Client: What is the target, and where does the binder sit?

Consultant: It is a putative pre-16S rRNA nuclease from Eubacteriales. The site is a mostly helical surface with adjoining loops and a little strand. All structures and binding effects here come from a model, and none is an experimental result.

Client: The target sequence is MDIIMAVDFGDARTGLAVSDSAGMMAHGAGCIEGLGFKKMAAAVAEAAKSREVSLIVVGNPINMNGTEGPRSQKCRDFAAMVGELSGIPVEMQDERLTTVSAHRFLSDSGVSGKDHKKHVDELSATLILEAYMEKRKSQG

The starting minibinder, our first parent sequence, is MRERILRRLRRILRRVRGHPFEAYVIEKLIELVENEPLDPEILRFIVRVLRYLAYSLRHENPRAAREIRELIRYIKREIRRLEQ

Modelled complex:
Amino acid sequence: MDIIMAVDFGDARTGLAVSDSAGMMAHGAGCIEGLGFKKMAAAVAEAAKSREVSLIVVGNPINMNGTEGPRSQKCRDFAAMVGELSGIPVEMQDERLTTVSAHRFLSDSGVSGKDHKKHVDELSATLILEAYMEKRKSQG
Amino acid sequence: MRERILRRLRRILRRVRGHPFEAYVIEKLIELVENEPLDPEILRFIVRVLRYLAYSLRHENPRAAREIRELIRYIKREIRRLEQ
């Protein structure tokens, strides 16, 4: 069984998604909020372990021109910490797989609300996971 | 293809009015379909979002979820046609 967890790391909220054991479908797995960087990494590591995840994929918000900014570096730092704390392999997933990034698609909303933002983060994680799984299938 | 996707999205939108987040996402999909070239990469992105919606609604609105899965199947056929 090869369960993959995708992580959409944010300073305030982190969205999660997991695959089924066959690696065919991605599902939202909630959103963790209200933690600082180190505690957030610990919470994600624990969520991955409790779900018996074999691979963690962290979204990499590379600029559309291919350069990495401070946001991308912070996500790389987060991924490294999660890997250390969980003992689970971690990969980065480029969020530019289309001309439409998950964050740009969702961030133009005028809709507000705490629950709405949690759903946005969970959807973003799901999109990251599906992009990863599609890429893995085409390479395999 | 564009007009058929839009008609189906608008029908699904009416069915999910009681689900504010899902309705919001469908509205964003309609905007995307209206304003972007529908190449296979954009269509794959649309399918990913639709899969999320179908799963999210599977218990609360199984009829809407079914209609979304039908749209996914249509779009996947269009992707195959475009890439042949």
């Amino acid at each position: 069984m090869d369960i993959i967890m995708a992580v959409d790391f944010g300073d305030a909220r982190t969205g999660l998604a997991v695959s089924d054991s066959a690696g065919m479908m991605a599902h939202g797995a909630g959103c963790i909020e209200g933690l600082g960087f180190k505690k957030m990494a610990a919470a994600v590591a624990e969520a991955a372990k409790s779900r018996e995840v074999s691979l963690i994929v962290v979204g990499n918000p590379i600029n559309m021109n291919g350069t990495e900014g401070p946001r991308s570096q912070k996500c790389r730092d987060f991924a490294a910490m999660v890997g250390e704390l969980s003992g689970i392999p971690v990969e980065m997933q480029d969020e530019r797989l289309t001309t439409v990034s998950a964050h740009r698609f969702l961030s133009d909303s005028g809709v507000s609300g705490k629950d709405h933002k949690k759903h946005v983060d969970e959807l973003s994680a799901t999109l990251i996971l599906e992009a990863y799984m599609e890429k893995r299938k085409s390479q395999g | 293809m564009r007009e058929r996707i839009l008609r189906r999205l608008r029908r699904i939108l009416r069915r999910v009015r009681g689900h504010p987040f899902e309705a919001y996402v469908i509205e964003k999909l309609i905007e995307l379909v209206e304003n972007e070239p529908l190449d296979p990469e954009i269509l794959r992105f649309i399918v990913r979002v639709l899969r999320y919606l179908a799963y999210s609604l599977r218990h609360e609105n199984p009829r809407a979820a079914r209609e979304i899965r039908e749209l996914i199947r249509y779009i996947k056929r269009e992707i195959r046609r475009l890439e042949q």

Round 1 changes binder phenylalanine 21 to valine and glutamate 41 to arginine. What do the original residues touch?

Consultant: Phe21, on the binder's second helix, rests against target His116, His119, Val120 and Leu123. Glu41, on its third, grazes target Leu97 and Thr98. Computed binding drops sharply, leaving no reliable pose. Valine may be too small to replace the ring.

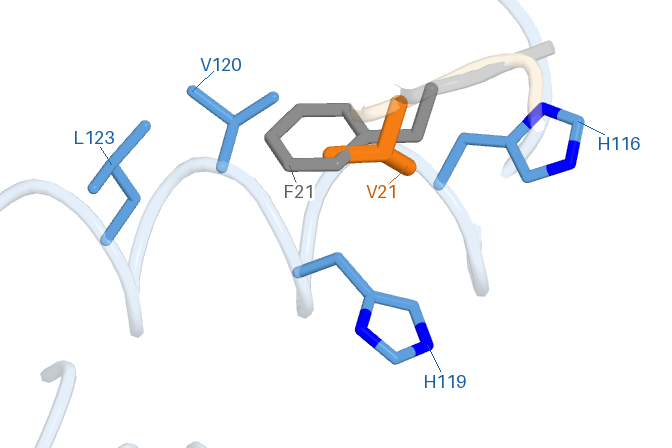
Phenylalanine 21 to valine near target His116, His119, Val120 and Leu123, with the old side chain gray, the new orange and target residues blue. These views use one predicted model apiece and draw its polar contacts as dashes; the text goes by what most predictions agree on, which may be fewer bonds.

Client: Round 2 pairs phenylalanine 21 to valine with tyrosine 52 to leucine.

Consultant: Besides Phe21's patch, this involves Tyr52, on the third helix, which hydrogen-bonds to target Glu122 and lies against Leu123 and Thr126. The pair is predicted to impair binding severely. Losing both rings around target Leu123 plausibly leaves it poorly covered.

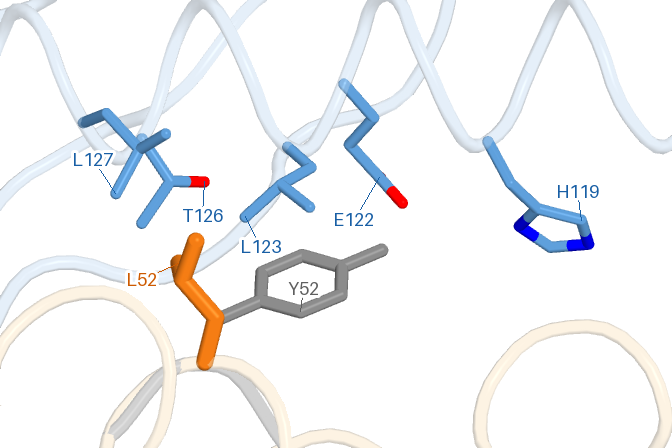
Tyrosine 52 to leucine, overlaid on the parent pose, near target Glu122, Leu123 and Thr126.

Client: Round 3 tries phenylalanine 21 to asparagine and tyrosine 24 to leucine.

Consultant: Tyr24 shares target His116 with Phe21, touches Ser109 and Val111, and hydrogen-bonds to the Leu106 backbone. By the model, this variant is far less likely to bind. Leucine cannot make that bond, and polar asparagine probably covers Val120 and Leu123 badly.

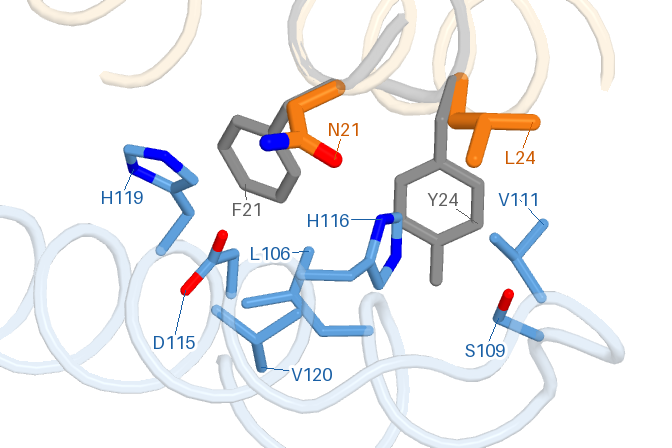
Phenylalanine 21 to asparagine and tyrosine 24 to leucine, overlaid on the parent pose, near target Leu106, His116 and Val120.

Client: What about phenylalanine 21 to valine with arginine 51 to glutamine in round 4?

Consultant: Phe21 covers the histidine patch, while Arg51 forms salt bridges with target Glu130 and Glu134. The changes are expected to hurt badly. Glutamine gives up the charge pairing, but every valine variant fares poorly, so its own cost is unclear.

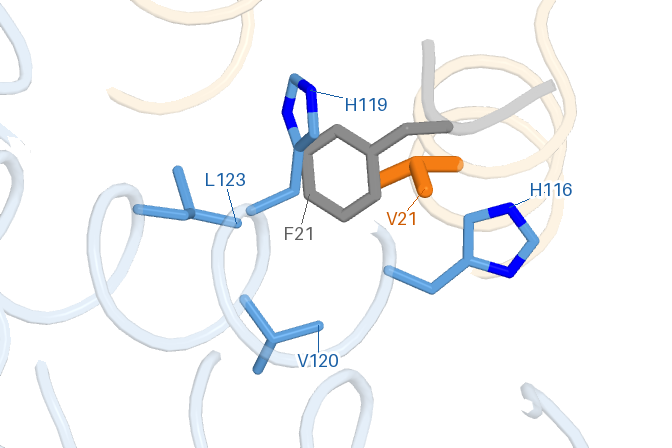
Phenylalanine 21 to valine beside target His116, His119, Val120 and Leu123.

Client: Round 5 changes leucine 29 to tryptophan and tyrosine 55 to serine.

Consultant: Binder Leu29 meets target Phe105, and Tyr55 leans on the target's strand residue His27. Computed binding falls a long way. Tryptophan may crowd Phe105, while serine is probably too short to reach His27.

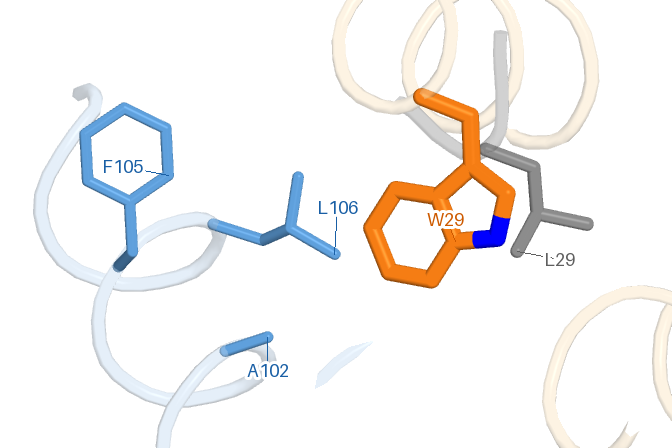
Leucine 29 to tryptophan near target Ala102, Phe105 and Leu106.

Client: Round 6 has leucine 29 to methionine and phenylalanine 45 to tyrosine.

Consultant: Both original residues touch target Phe105, and Phe45 also reaches Val100 and Leu127. This is predicted to impair binding, less drastically than the earlier rounds, though the pose is still uncertain. The added hydroxyl may sit poorly among nonpolar side chains.

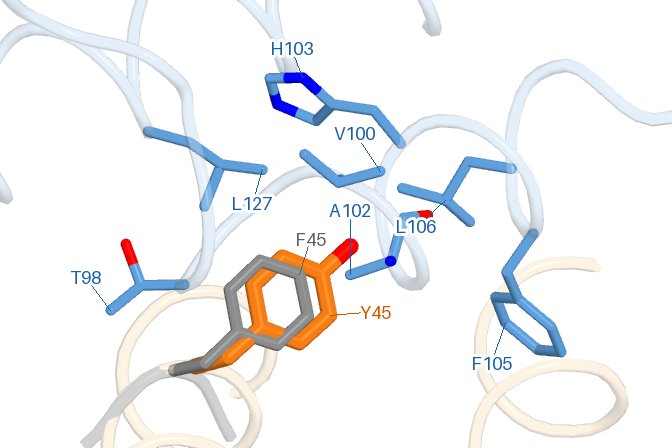
Phenylalanine 45 to tyrosine near target Val100, Phe105 and Leu127.

Client: And round 7, arginine 48 to glutamate with tyrosine 52 to asparagine?

Consultant: Arg48 lies along target Glu130 and Ala131 and pairs with Glu134, while Tyr52 contacts Glu122, Leu123 and Thr126. The model makes binding much less likely. The new glutamate would face like charges, and asparagine offers little packing surface.

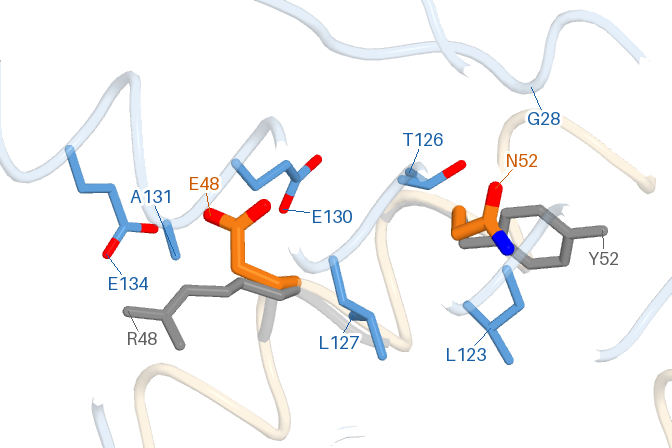
Arginine 48 to glutamate and tyrosine 52 to asparagine, overlaid on the parent pose, near target Leu123, Glu130 and Glu134.

Client: Round 8 takes phenylalanine 21 to leucine and tyrosine 52 to phenylalanine.

Consultant: The original rings both touch target Leu123, with Tyr52 also bonding to Glu122. Computed binding goes down steeply. Both positions stay hydrophobic, so the missing ring at 21 or hydroxyl at 52 may be responsible.

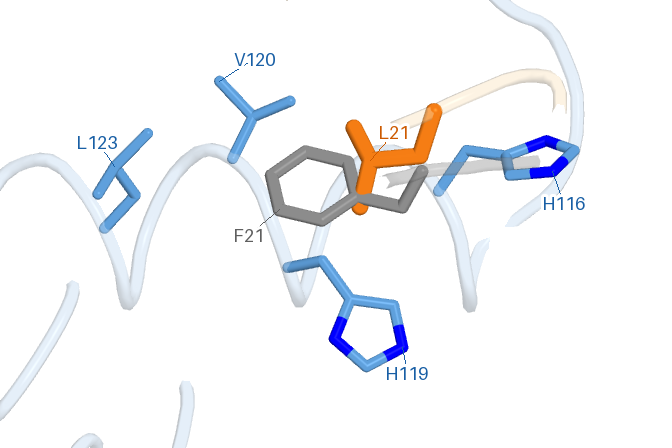
Phenylalanine 21 to leucine beside target His116, His119, Val120 and Leu123.

Client: Round 9 combines leucine 29 to arginine with arginine 48 to glutamate.

Consultant: Leu29 sits against target Phe105, and Arg48 bridges to Glu134. Together the changes are expected to hurt greatly. One puts charge into a nonpolar contact, and the other probably turns attraction into repulsion.

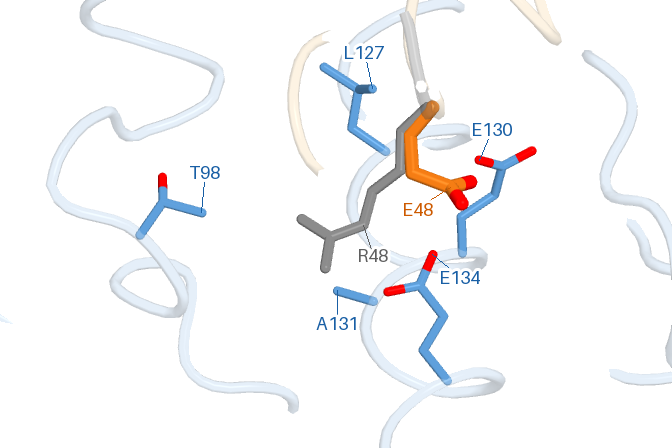
Arginine 48 to glutamate, overlaid on the parent pose, near target Glu130, Ala131 and Glu134.

Client: Round 10 is phenylalanine 21 to isoleucine and glutamate 41 to tryptophan.

Consultant: Phe21 spans the patch from target His116 to Leu123, whereas Glu41 only brushes Leu97 and Thr98. The variant is far less likely to bind, by the model. Isoleucine, like valine and leucine, may lack a broad enough face for the histidines.

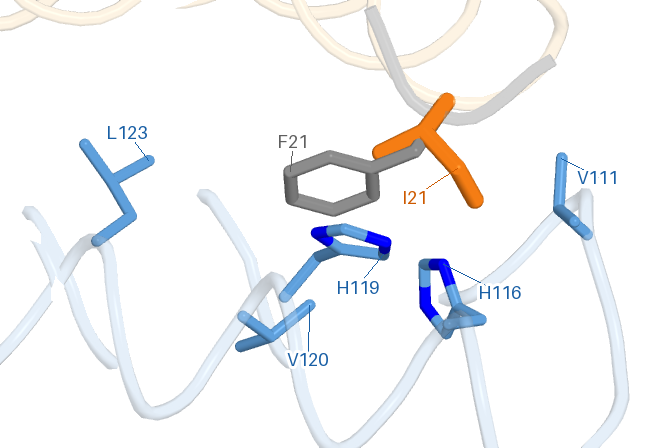
Phenylalanine 21 to isoleucine near target His116, His119, Val120 and Leu123.

Client: Round 11 changes phenylalanine 21 to tryptophan and tyrosine 24 to tryptophan.

Consultant: The original rings flank target His116, and Tyr24 bonds to the Leu106 backbone. This is predicted to improve binding, and it becomes the parent sequence. Trp21 keeps the same partners. Trp24 loses the hydrogen bond but lies against target Leu106, His116 and Val120. Larger rings probably cover this patch better, though neither can be credited alone.

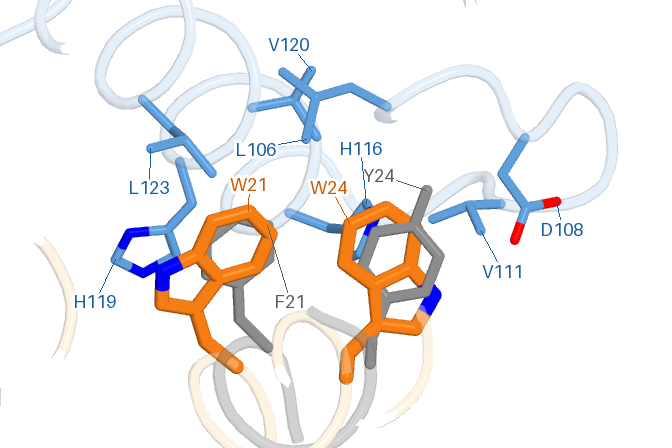
Phenylalanine 21 and tyrosine 24, each to tryptophan, near target Leu106, His116, Val120 and Leu123.

Client: Round 12 tries arginine 48 to leucine and tyrosine 52 to phenylalanine.

Consultant: Arg48 contacts target Glu130, Ala131 and Glu134. Tyr52 now touches Leu123 and Thr126 without its earlier hydrogen bond. Computed binding drops heavily, so the parent sequence stands. Leucine may suit the acidic surface poorly, and the contacts do not show why Tyr52's hydroxyl would matter.

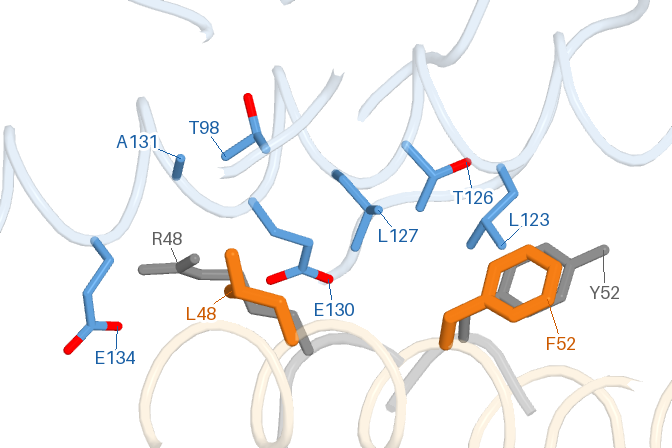
Arginine 48 to leucine and tyrosine 52 to phenylalanine near target Leu123, Thr126, Glu130 and Glu134.

Client: Round 13 has phenylalanine 45 to histidine and arginine 48 to lysine.

Consultant: Phe45 nestles against target Phe105 and Leu127, and Arg48 pairs with Glu134. The changes are predicted to impair binding strongly. Lysine keeps the charge, so suspicion leans toward polar histidine in a nonpolar spot.

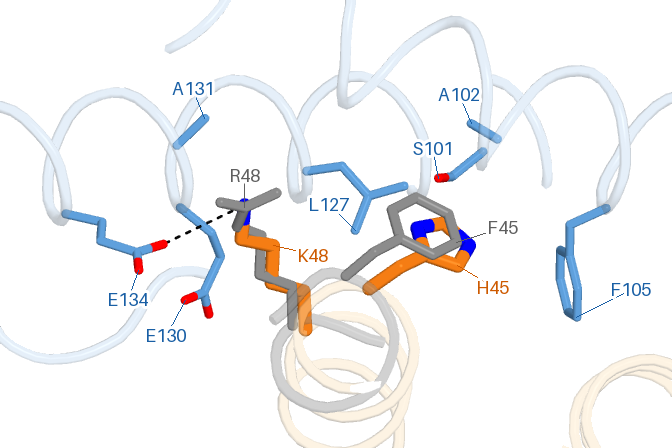
Phenylalanine 45 to histidine and arginine 48 to lysine near target Phe105, Leu127 and Glu134.

Client: What of round 14, lysine 28 to phenylalanine and glutamate 36 to phenylalanine?

Consultant: Lys28 rests on target Phe105, and Glu36, in a binder loop, touches Val100. This is expected to hurt considerably. The binder shifts, with Phe28 merely skimming target Ser101 and Arg104, and Phe36 meeting Met64. Binder Glu41 gains a salt bridge to target Arg96, but Val25 loses target Leu123, while Leu29 and Leu32 lose Phe105. That lost packing probably outweighs the gains.

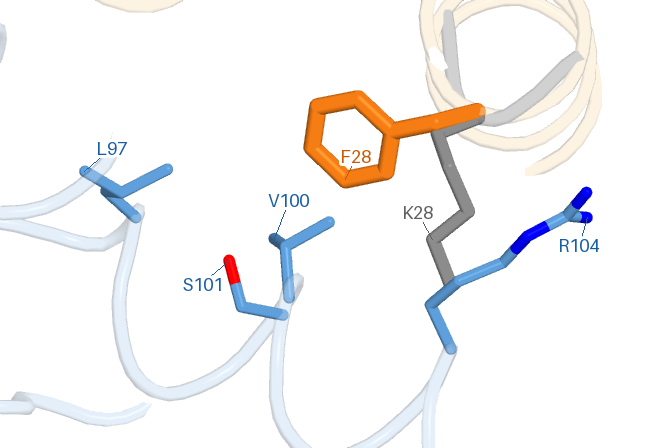
Lysine 28 to phenylalanine, with the old binder overlaid on the new pose, near target Ser101 and Arg104.

Client: Round 15 changes glutamate 41 to aspartate and arginine 48 to tyrosine.

Consultant: Here Glu41 touches target Thr98, and Arg48 still bridges to Glu134. Computed binding goes up, giving a new parent sequence. Tyr48 lies over target Glu130 and Ala131, while Asp41 hardly reaches Leu97 and Thr98. Binder Arg51 trades its Glu134 bridge for a hydrogen bond to the target's Met24 backbone, and Leu32 slips off Phe105. So 48 need not be positive, and a flat ring with a polar tip may suit it.

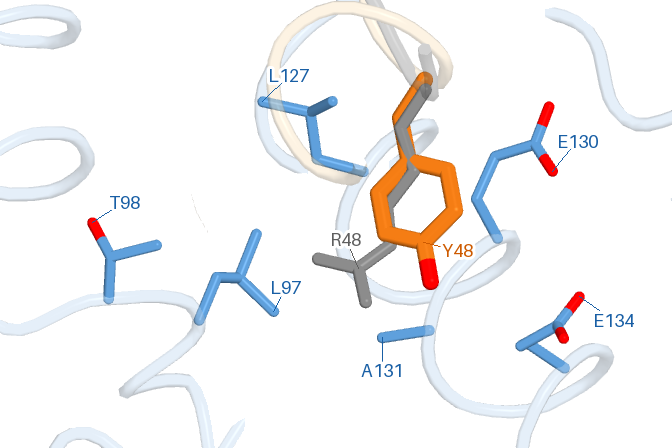
Arginine 48 to tyrosine near target Glu130, Ala131 and Glu134.

Client: Round 16 takes tryptophan 21 to leucine and glutamate 36 to leucine.

Consultant: Trp21 covers target His116, His119, Val120 and Leu123, while Glu36 touches Val100 and now pairs with Arg104. By the model, binding becomes far less likely. The salt bridge is no longer possible, and the result again suggests that 21 needs a ring.

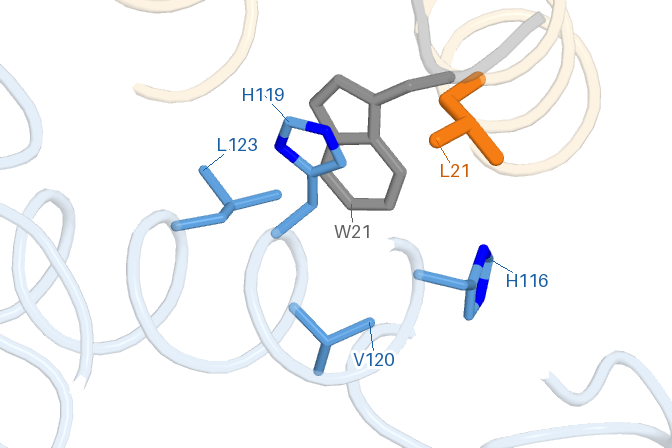
Tryptophan 21 to leucine, overlaid on the parent pose, near target His116, His119, Val120 and Leu123.

Client: Round 17 is lysine 28 to arginine and isoleucine 42 to asparagine.

Consultant: Lys28 lies against target Phe105, and Ile42 has no consistent partner. The pair is expected to help, and it joins the parent sequence. Arg28 keeps Phe105 and hydrogen-bonds to the target's Arg104 backbone. Asn42 bonds to target Thr98, and Trp24 gains a bond to Asp108. These polar links plausibly secure the edges of the nonpolar contact.

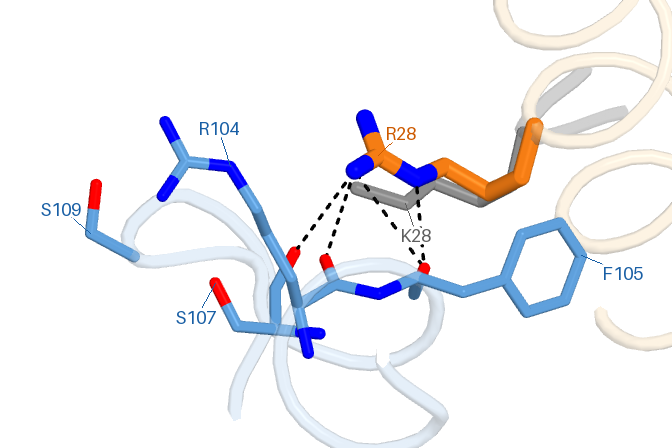
Lysine 28 to arginine near target Arg104 and Phe105.

Client: Round 18 changes phenylalanine 45 to tryptophan and tyrosine 48 to phenylalanine.

Consultant: Phe45 sits among target Leu97, Thr98, Ala102, Phe105 and Leu127, and Tyr48 along Glu130, Ala131 and Glu134. Computed binding falls sharply, with no dependable pose. Tryptophan may overfill the pocket, and phenylalanine offers the glutamates no polar group.

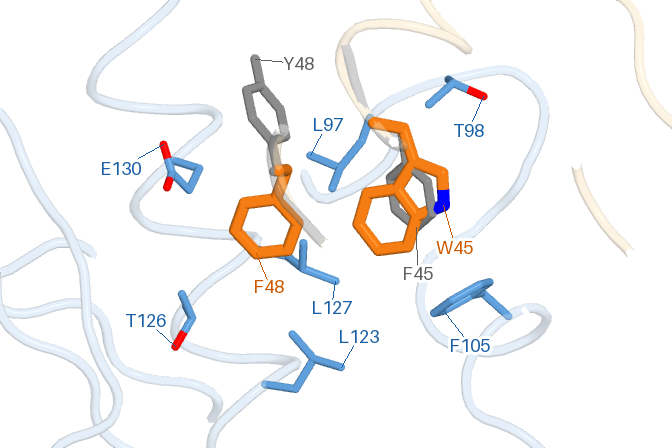
Phenylalanine 45 to tryptophan and tyrosine 48 to phenylalanine, overlaid on the parent pose, near target Phe105, Leu127 and Glu130.

Client: Which design is best overall?

Consultant: The one from round 17, carrying Trp21, Trp24, Arg28, Asp41, Asn42 and Tyr48. It is predicted to bind far better than the start, with a confidently modelled interface. Its sequence is MRERILRRLRRILRRVRGHPWEAWVIERLIELVENEPLDPDNLRFIVYVLRYLAYSLRHENPRAAREIRELIRYIKREIRRLEQ

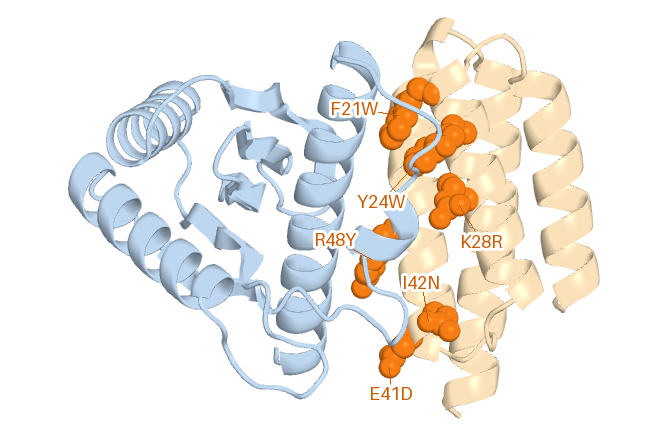
The final complex, with the target pale blue, the binder pale orange and side chains differing from the start as orange spheres.

Client: What does this target want from a binder?

Consultant: The predictions favor large aromatics at binder 21 and 24, covering the target's His116 region. They favor keeping Leu29 and Phe45 against target Phe105, and Tyr52 against Leu123 and Thr126. Along the acidic Glu130 and Glu134 surface they favor Tyr48 beside a positive Arg51, and at the edges, hydrogen-bonding groups such as Arg28 and Asn42.

They disfavor smaller, nonaromatic residues at 21, glutamate at 48, and extra bulk or polarity at 29 and 45. Since every change comes with a partner, each single-position preference remains an inference.